Mutations in a nanobody designed against an Exiguobacterium ASCH domain-containing protein

The target is an ASCH domain-containing protein from Exiguobacterium: MLHNMGLYEEPFHSIQTGKKVIEIRLNDQKRQAIKVDDLIEFKNLSNGEQLTVRVTKRETFKDFQSLYEKISLEAIDCIGWSMPELLKSTYAIYLKEAEQQFGALALTIEIIE

The starting nanobody, numbered sequentially along its chain, is: DVQLVESGGGLVQAGGSLRLSCAASGFTFSHYSMYWGRQAPGKGREWVSGISKYGDSAAYASSVKGRFTISRDNAKNTLYLQMNNLKPEDTALYYCARTESPLSDDDRPPVFHWGQGTQVTVSS

All structures and effects on binding described here are computed rather than measured.

The first variant changes P to F at position 102, in the binder's CDR3, and is a better predicted binder than the starting design. The proline rests only on target W81, whereas the phenylalanine lies among target Y68, I76, C78, W81, L86 and S89. Its backbone also hydrogen-bonds to target S89, and binder S101 gains a bond to the same residue. The aromatic ring probably fills a largely hydrophobic pocket that proline leaves open. This variant becomes the baseline, on which mutations are made until a better one replaces it.

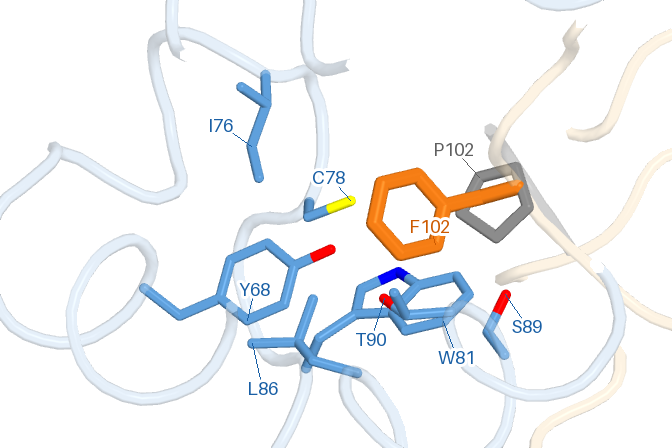
P to F at position 102, with the old side chain in gray, the new one in orange and target residues including Y68, W81 and L86 in blue. These views use one predicted model apiece and draw its polar contacts as dashes; some don't hold up in repeat predictions, and the text doesn't count them.

Combining S to R at position 104 with D to Y at position 107 is predicted to be harmful. The arginine stays against target Y8 but loses the serine's hydrogen bond to that residue's backbone and its contact with target L7. The tyrosine trades salt bridges to target K30 and R31 for glancing contacts, although it removes a negative charge near target D28. Either mutation could be responsible, and neither is kept.

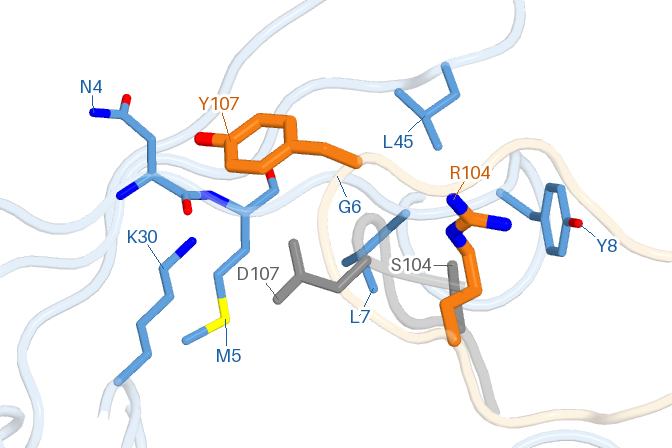
S to R at position 104 and D to Y at position 107, with target L7, Y8 and K30.

The calculation disfavors H to F at position 31 together with S to Q at position 101. In CDR1, the phenylalanine lies against target G80, W81 and E85 but cannot make the histidine's hydrogen bonds to the latter two. The glutamine contacts target I93 and gives up the serine's bonds to target S89. At both sites, packing seems a poor replacement for polar interactions. The baseline stands.

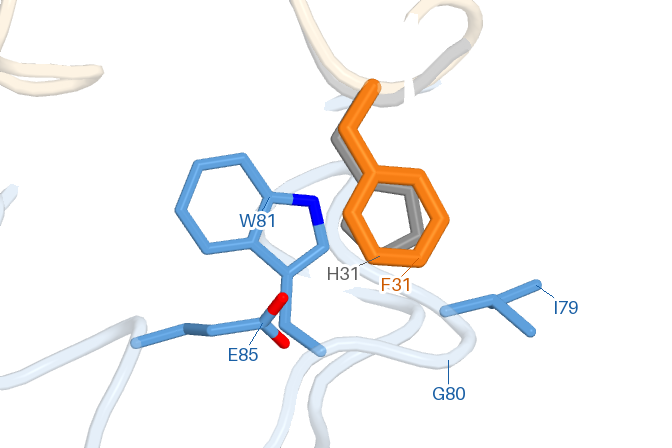
H to F at position 31, beside target G80, W81 and E85.

With S to R at position 104 and R to F at position 108, predicted affinity decreases, and the pair is dropped. Binder R104 reaches target P11 but again lacks the bond to the backbone of target Y8. Binder F108 sits against target I93 and Y94 without the arginine's bond to the I93 backbone. Both variants containing R104 fare poorly, which suggests that a small hydroxyl side chain suits this site, though neither isolates the mutation.

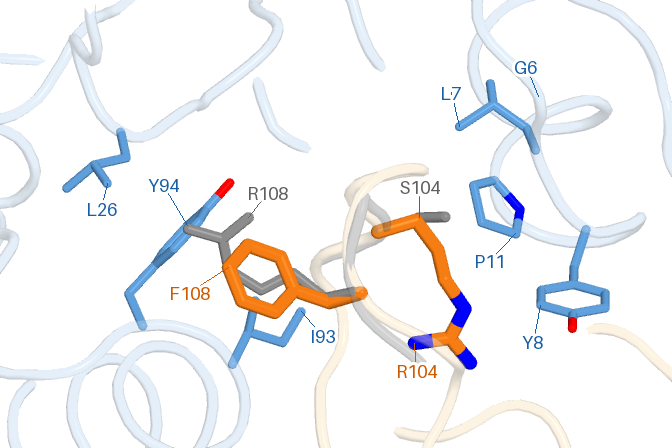
S to R at position 104 and R to F at position 108, with target Y8, P11, I93 and Y94.

Changing T to L at position 28 and H to V at position 31 gives a much poorer predicted binder. Binder residue 28 only grazes the target in either form. The valine keeps contact with target W81 but loses the hydrogen bonds to W81 and E85, which is the likelier cause of the decline. Both mutations are discarded.

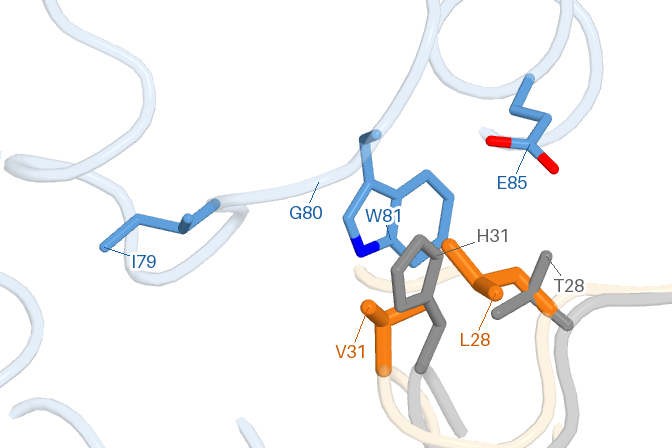
T to L at position 28 and H to V at position 31, near target G80, W81 and E85.

The pairing of Y to W at position 54 with L to A at position 103 is strongly disfavored by the calculation and is not retained. In CDR2, the tryptophan still meets target K19 but no longer contacts or hydrogen-bonds to target D77. In CDR3, the leucine nestles against target I24, T90 and Y94, while the alanine touches only target I93. Shortening this side chain plausibly leaves a hydrophobic gap, but that cost cannot be separated from the lost bond.

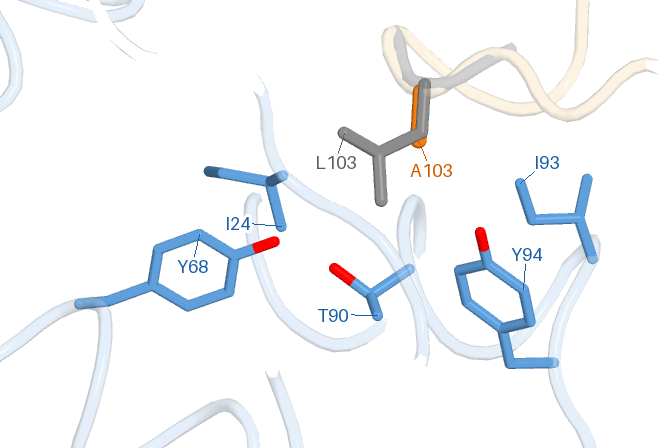
L to A at position 103, with target I24, T90, I93 and Y94.

Together, T to R at position 28 and P to W at position 110 are predicted to be harmless, with no clear benefit. The arginine remains at the margin, near target G80 and E85, and the tryptophan leans on target Y8 as the proline does. Elsewhere, binder D105 gains a salt bridge to target R25 while binder R108 loses its bond to target I93. The larger side chains find no new partners, and the baseline is unchanged.

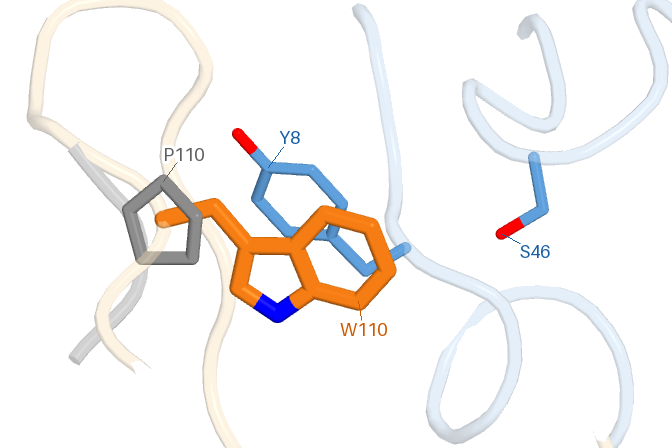
P to W at position 110, with target Y8 and S46.

On its own, D to S at position 105 leaves predicted affinity about the same. The serine stays against target Y94 but gives up the hydrogen bond to it and a salt bridge to target R31. Neighboring contacts rearrange, perhaps in compensation: binder D106 pairs with target K30, the backbone of binder R108 bonds to target Y8, and that of binder S104 switches from target R25 to Y94. The variant does not replace the baseline.

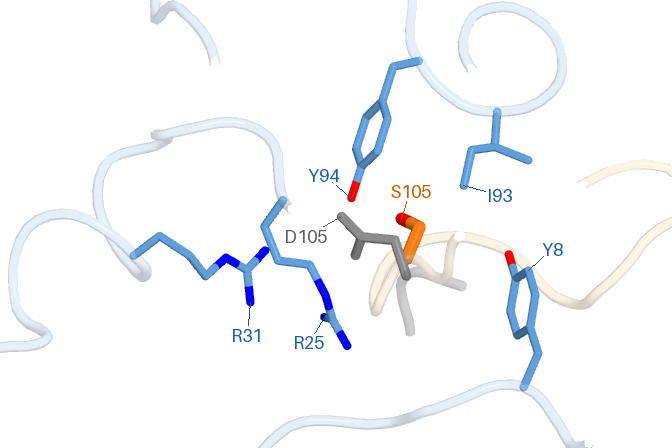
D to S at position 105, with target R25, R31 and Y94.

The mutation F to Y at position 102 is neutral in the calculation. The tyrosine occupies much the same pocket and adds a hydrogen bond to target Y68, but loses contact with target I76. The new bond may only repay the cost of burying a hydroxyl group. The baseline keeps phenylalanine.

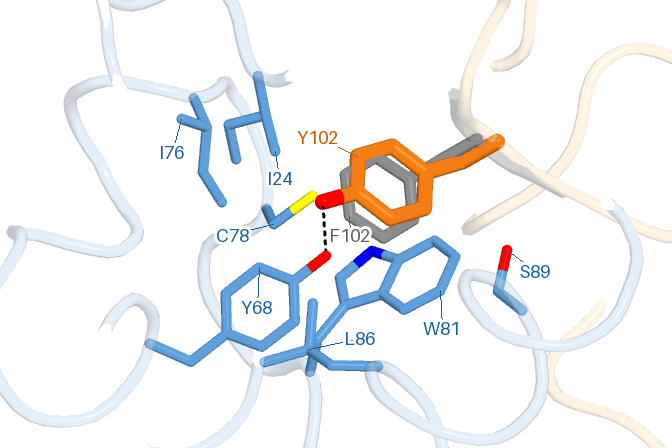
F to Y at position 102, among target Y68, I76, W81 and L86.

Predicted affinity falls sharply when H to N at position 31 accompanies D to P at position 106. The asparagine, although polar, does not reproduce the histidine's bonds to target W81 and E85. The proline makes only faint contacts, whereas the aspartate bonds to the backbone of target G6 and forms salt bridges with target R25 and R31. Both losses probably matter, and proline may also constrain the loop. Neither mutation is carried forward.

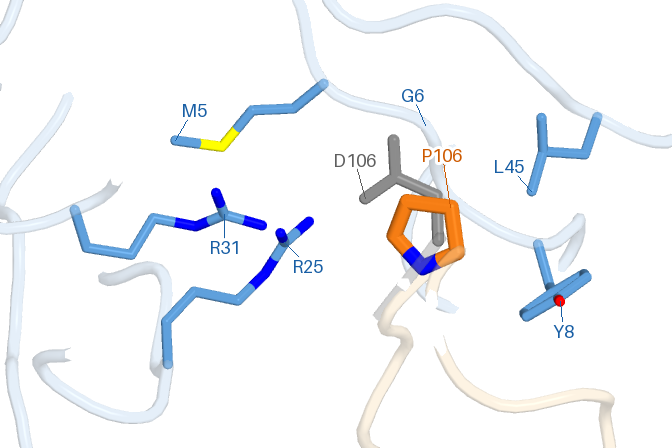
D to P at position 106, with target G6, R25 and R31.

A variant carrying Y to V at position 32 and S to G at position 101 is a poorer predicted binder and is set aside. The valine makes no lasting contact, so the tyrosine's packing against target W81 and its bond to target E85 disappear. The glycine merely brushes target S89, and binder F102 also loses its backbone bond there. New contacts from binder H31, S33 and E100 apparently do not make up the difference.

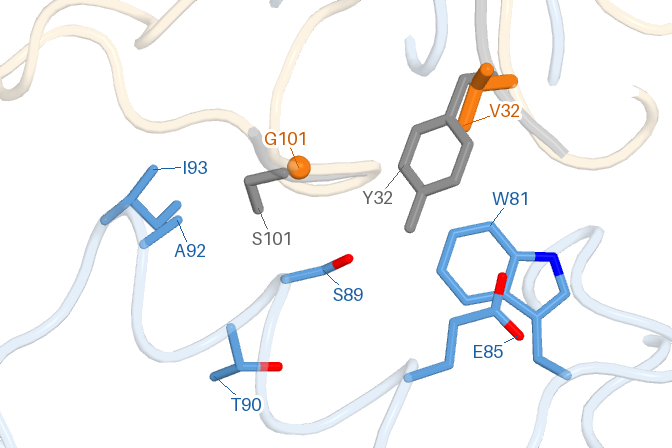
Y to V at position 32 and S to G at position 101, with target W81, E85 and S89.

Introducing Y to R at position 54 and T to L at position 99 is predicted to be helpful. The arginine keeps the contact with target K19 and replaces a hydrogen bond to target D77 with a salt bridge. In CDR3, the leucine reaches target Y8, whereas the threonine has no steady partner. Binder K53 also gains contacts with target E10, and the backbone of binder E100 bonds to target S89. The benefit could come from charge pairing, added packing or both. The two mutations enter the baseline.

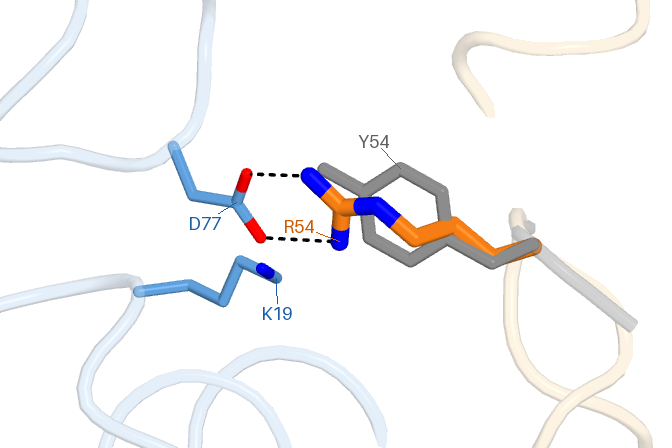
Y to R at position 54, with target K19 and D77.

Changing D to E at position 107 makes little difference to predicted affinity, and the aspartate stays. The longer side chain loses a salt bridge to target K30 and remains near the like charge of target D28. That bridge seems to contribute little, perhaps because an acidic group here meets both attraction and repulsion.

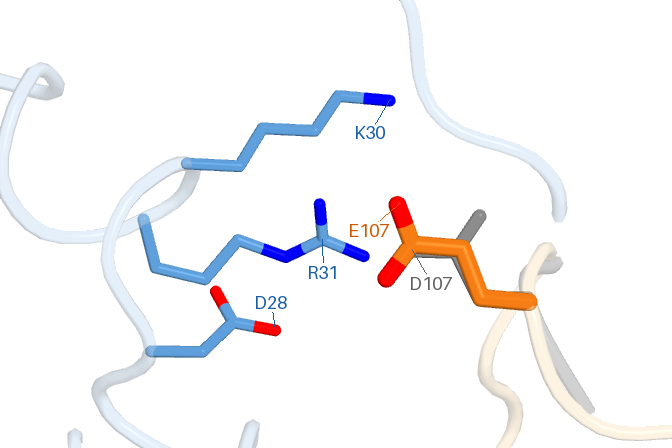
D to E at position 107, with target D28, K30 and R31.

The calculation favors S to R at position 33 combined with D to S at position 105. In CDR1, the original serine simply touches target E10, while the arginine lies along target E9 and E10 and forms salt bridges with both. Binder S105 again gives up the polar bonds to target R31 and Y94 as binder D106 picks up target K30. Because the mutation at position 105 is neutral alone on an earlier baseline, the gain probably comes from placing a positive charge against the acidic pair. This variant becomes the baseline.

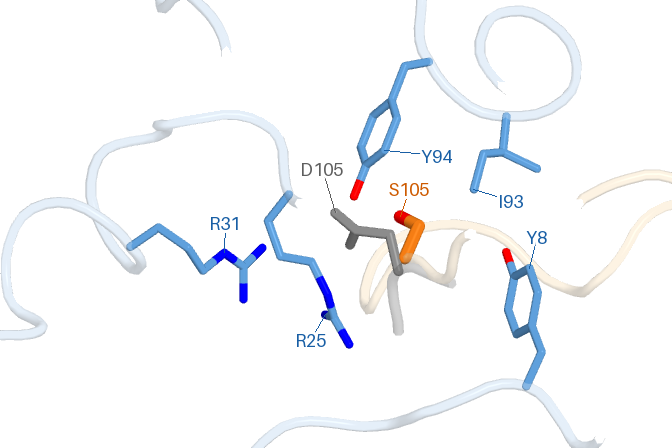
D to S at position 105, with target Y8, R31 and Y94.

Reverting R to Y at position 54 while changing R to V at position 108 yields a comparable predicted binder, which is not adopted. The tyrosine restores its hydrogen bond to target D77 in place of the salt bridge. The valine loses contact with target L95 but keeps both the contact with target I93 and the backbone bond to target Y8. Unless opposing effects cancel, neither arginine is essential, so the earlier gain cannot be assigned to binder R54 alone.

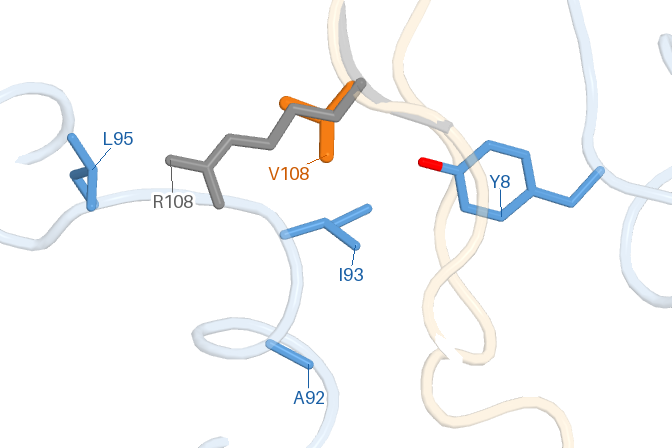
R to V at position 108, with target Y8, I93 and L95.

When D to P at position 106 is paired with R to V at position 108, predicted affinity decreases, and the baseline is retained. The proline loses the bond to the backbone of target G6 and the salt bridges to target R25, K30 and R31. The valine makes the same contacts as in the preceding variant, where it appears tolerated. This points to the replacement of binder D106 as the main cost, in agreement with the other variant bearing proline there.

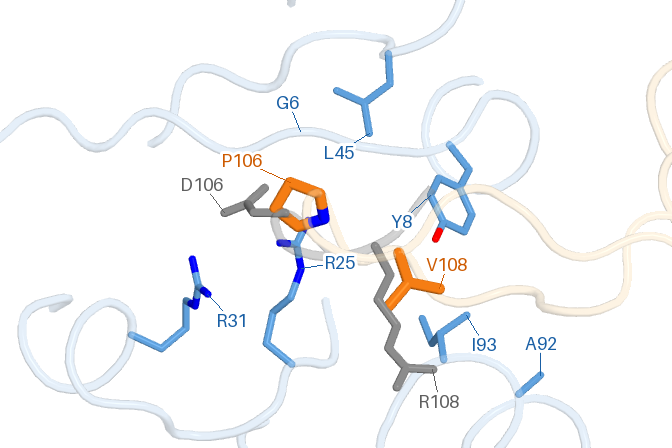
D to P at position 106 and R to V at position 108, with target G6, R25, R31 and I93.

The best design overall is a far better predicted binder than the start, and its interface is modelled with confidence. It carries S to R at position 33, Y to R at position 54, T to L at position 99, P to F at position 102 and D to S at position 105.

Its sequence is: DVQLVESGGGLVQAGGSLRLSCAASGFTFSHYRMYWGRQAPGKGREWVSGISKRGDSAAYASSVKGRFTISRDNAKNTLYLQMNNLKPEDTALYYCARLESFLSSDDRPPVFHWGQGTQVTVSS

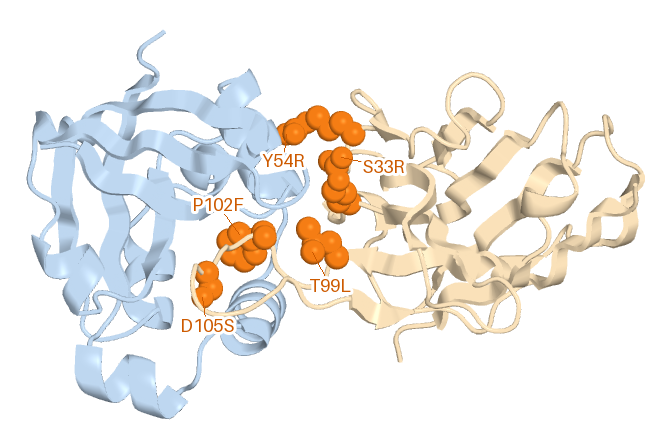
The whole final complex, with the target in pale blue, the binder in pale orange and the side chains that differ from the start as orange spheres.

Against this target, the predictions favor a CDR3 that places an aromatic ring, F or Y, at position 102 in the pocket lined by target Y68, C78, W81 and L86. This is the only gain shown by a single mutation, and the other preferences are inferred mostly from pairs. They include a sizeable hydrophobic residue such as leucine at position 103, serines at positions 101 and 104 to bond with target S89 and Y8, and an aspartate at position 106 facing target R25, K30 and R31. Leucine at position 99 may also help.

Outside CDR3, the predictions favor binder H31 and Y32, whose rings and polar groups engage target W81 and E85, and an arginine at position 33 opposite target E9 and E10. Position 54 appears to accept either R or Y as a partner for target D77, alongside the untested binder K53. Positions 28, 105, 108 and 110 tolerate at least some substitutions, and position 107 accepts either acidic residue. The changes to avoid, according to the predictions, are shrinking binder Y32 or L103, replacing binder D106 with proline, and giving up the hydrogen bonds of binder H31, S101 or S104, even for a larger side chain.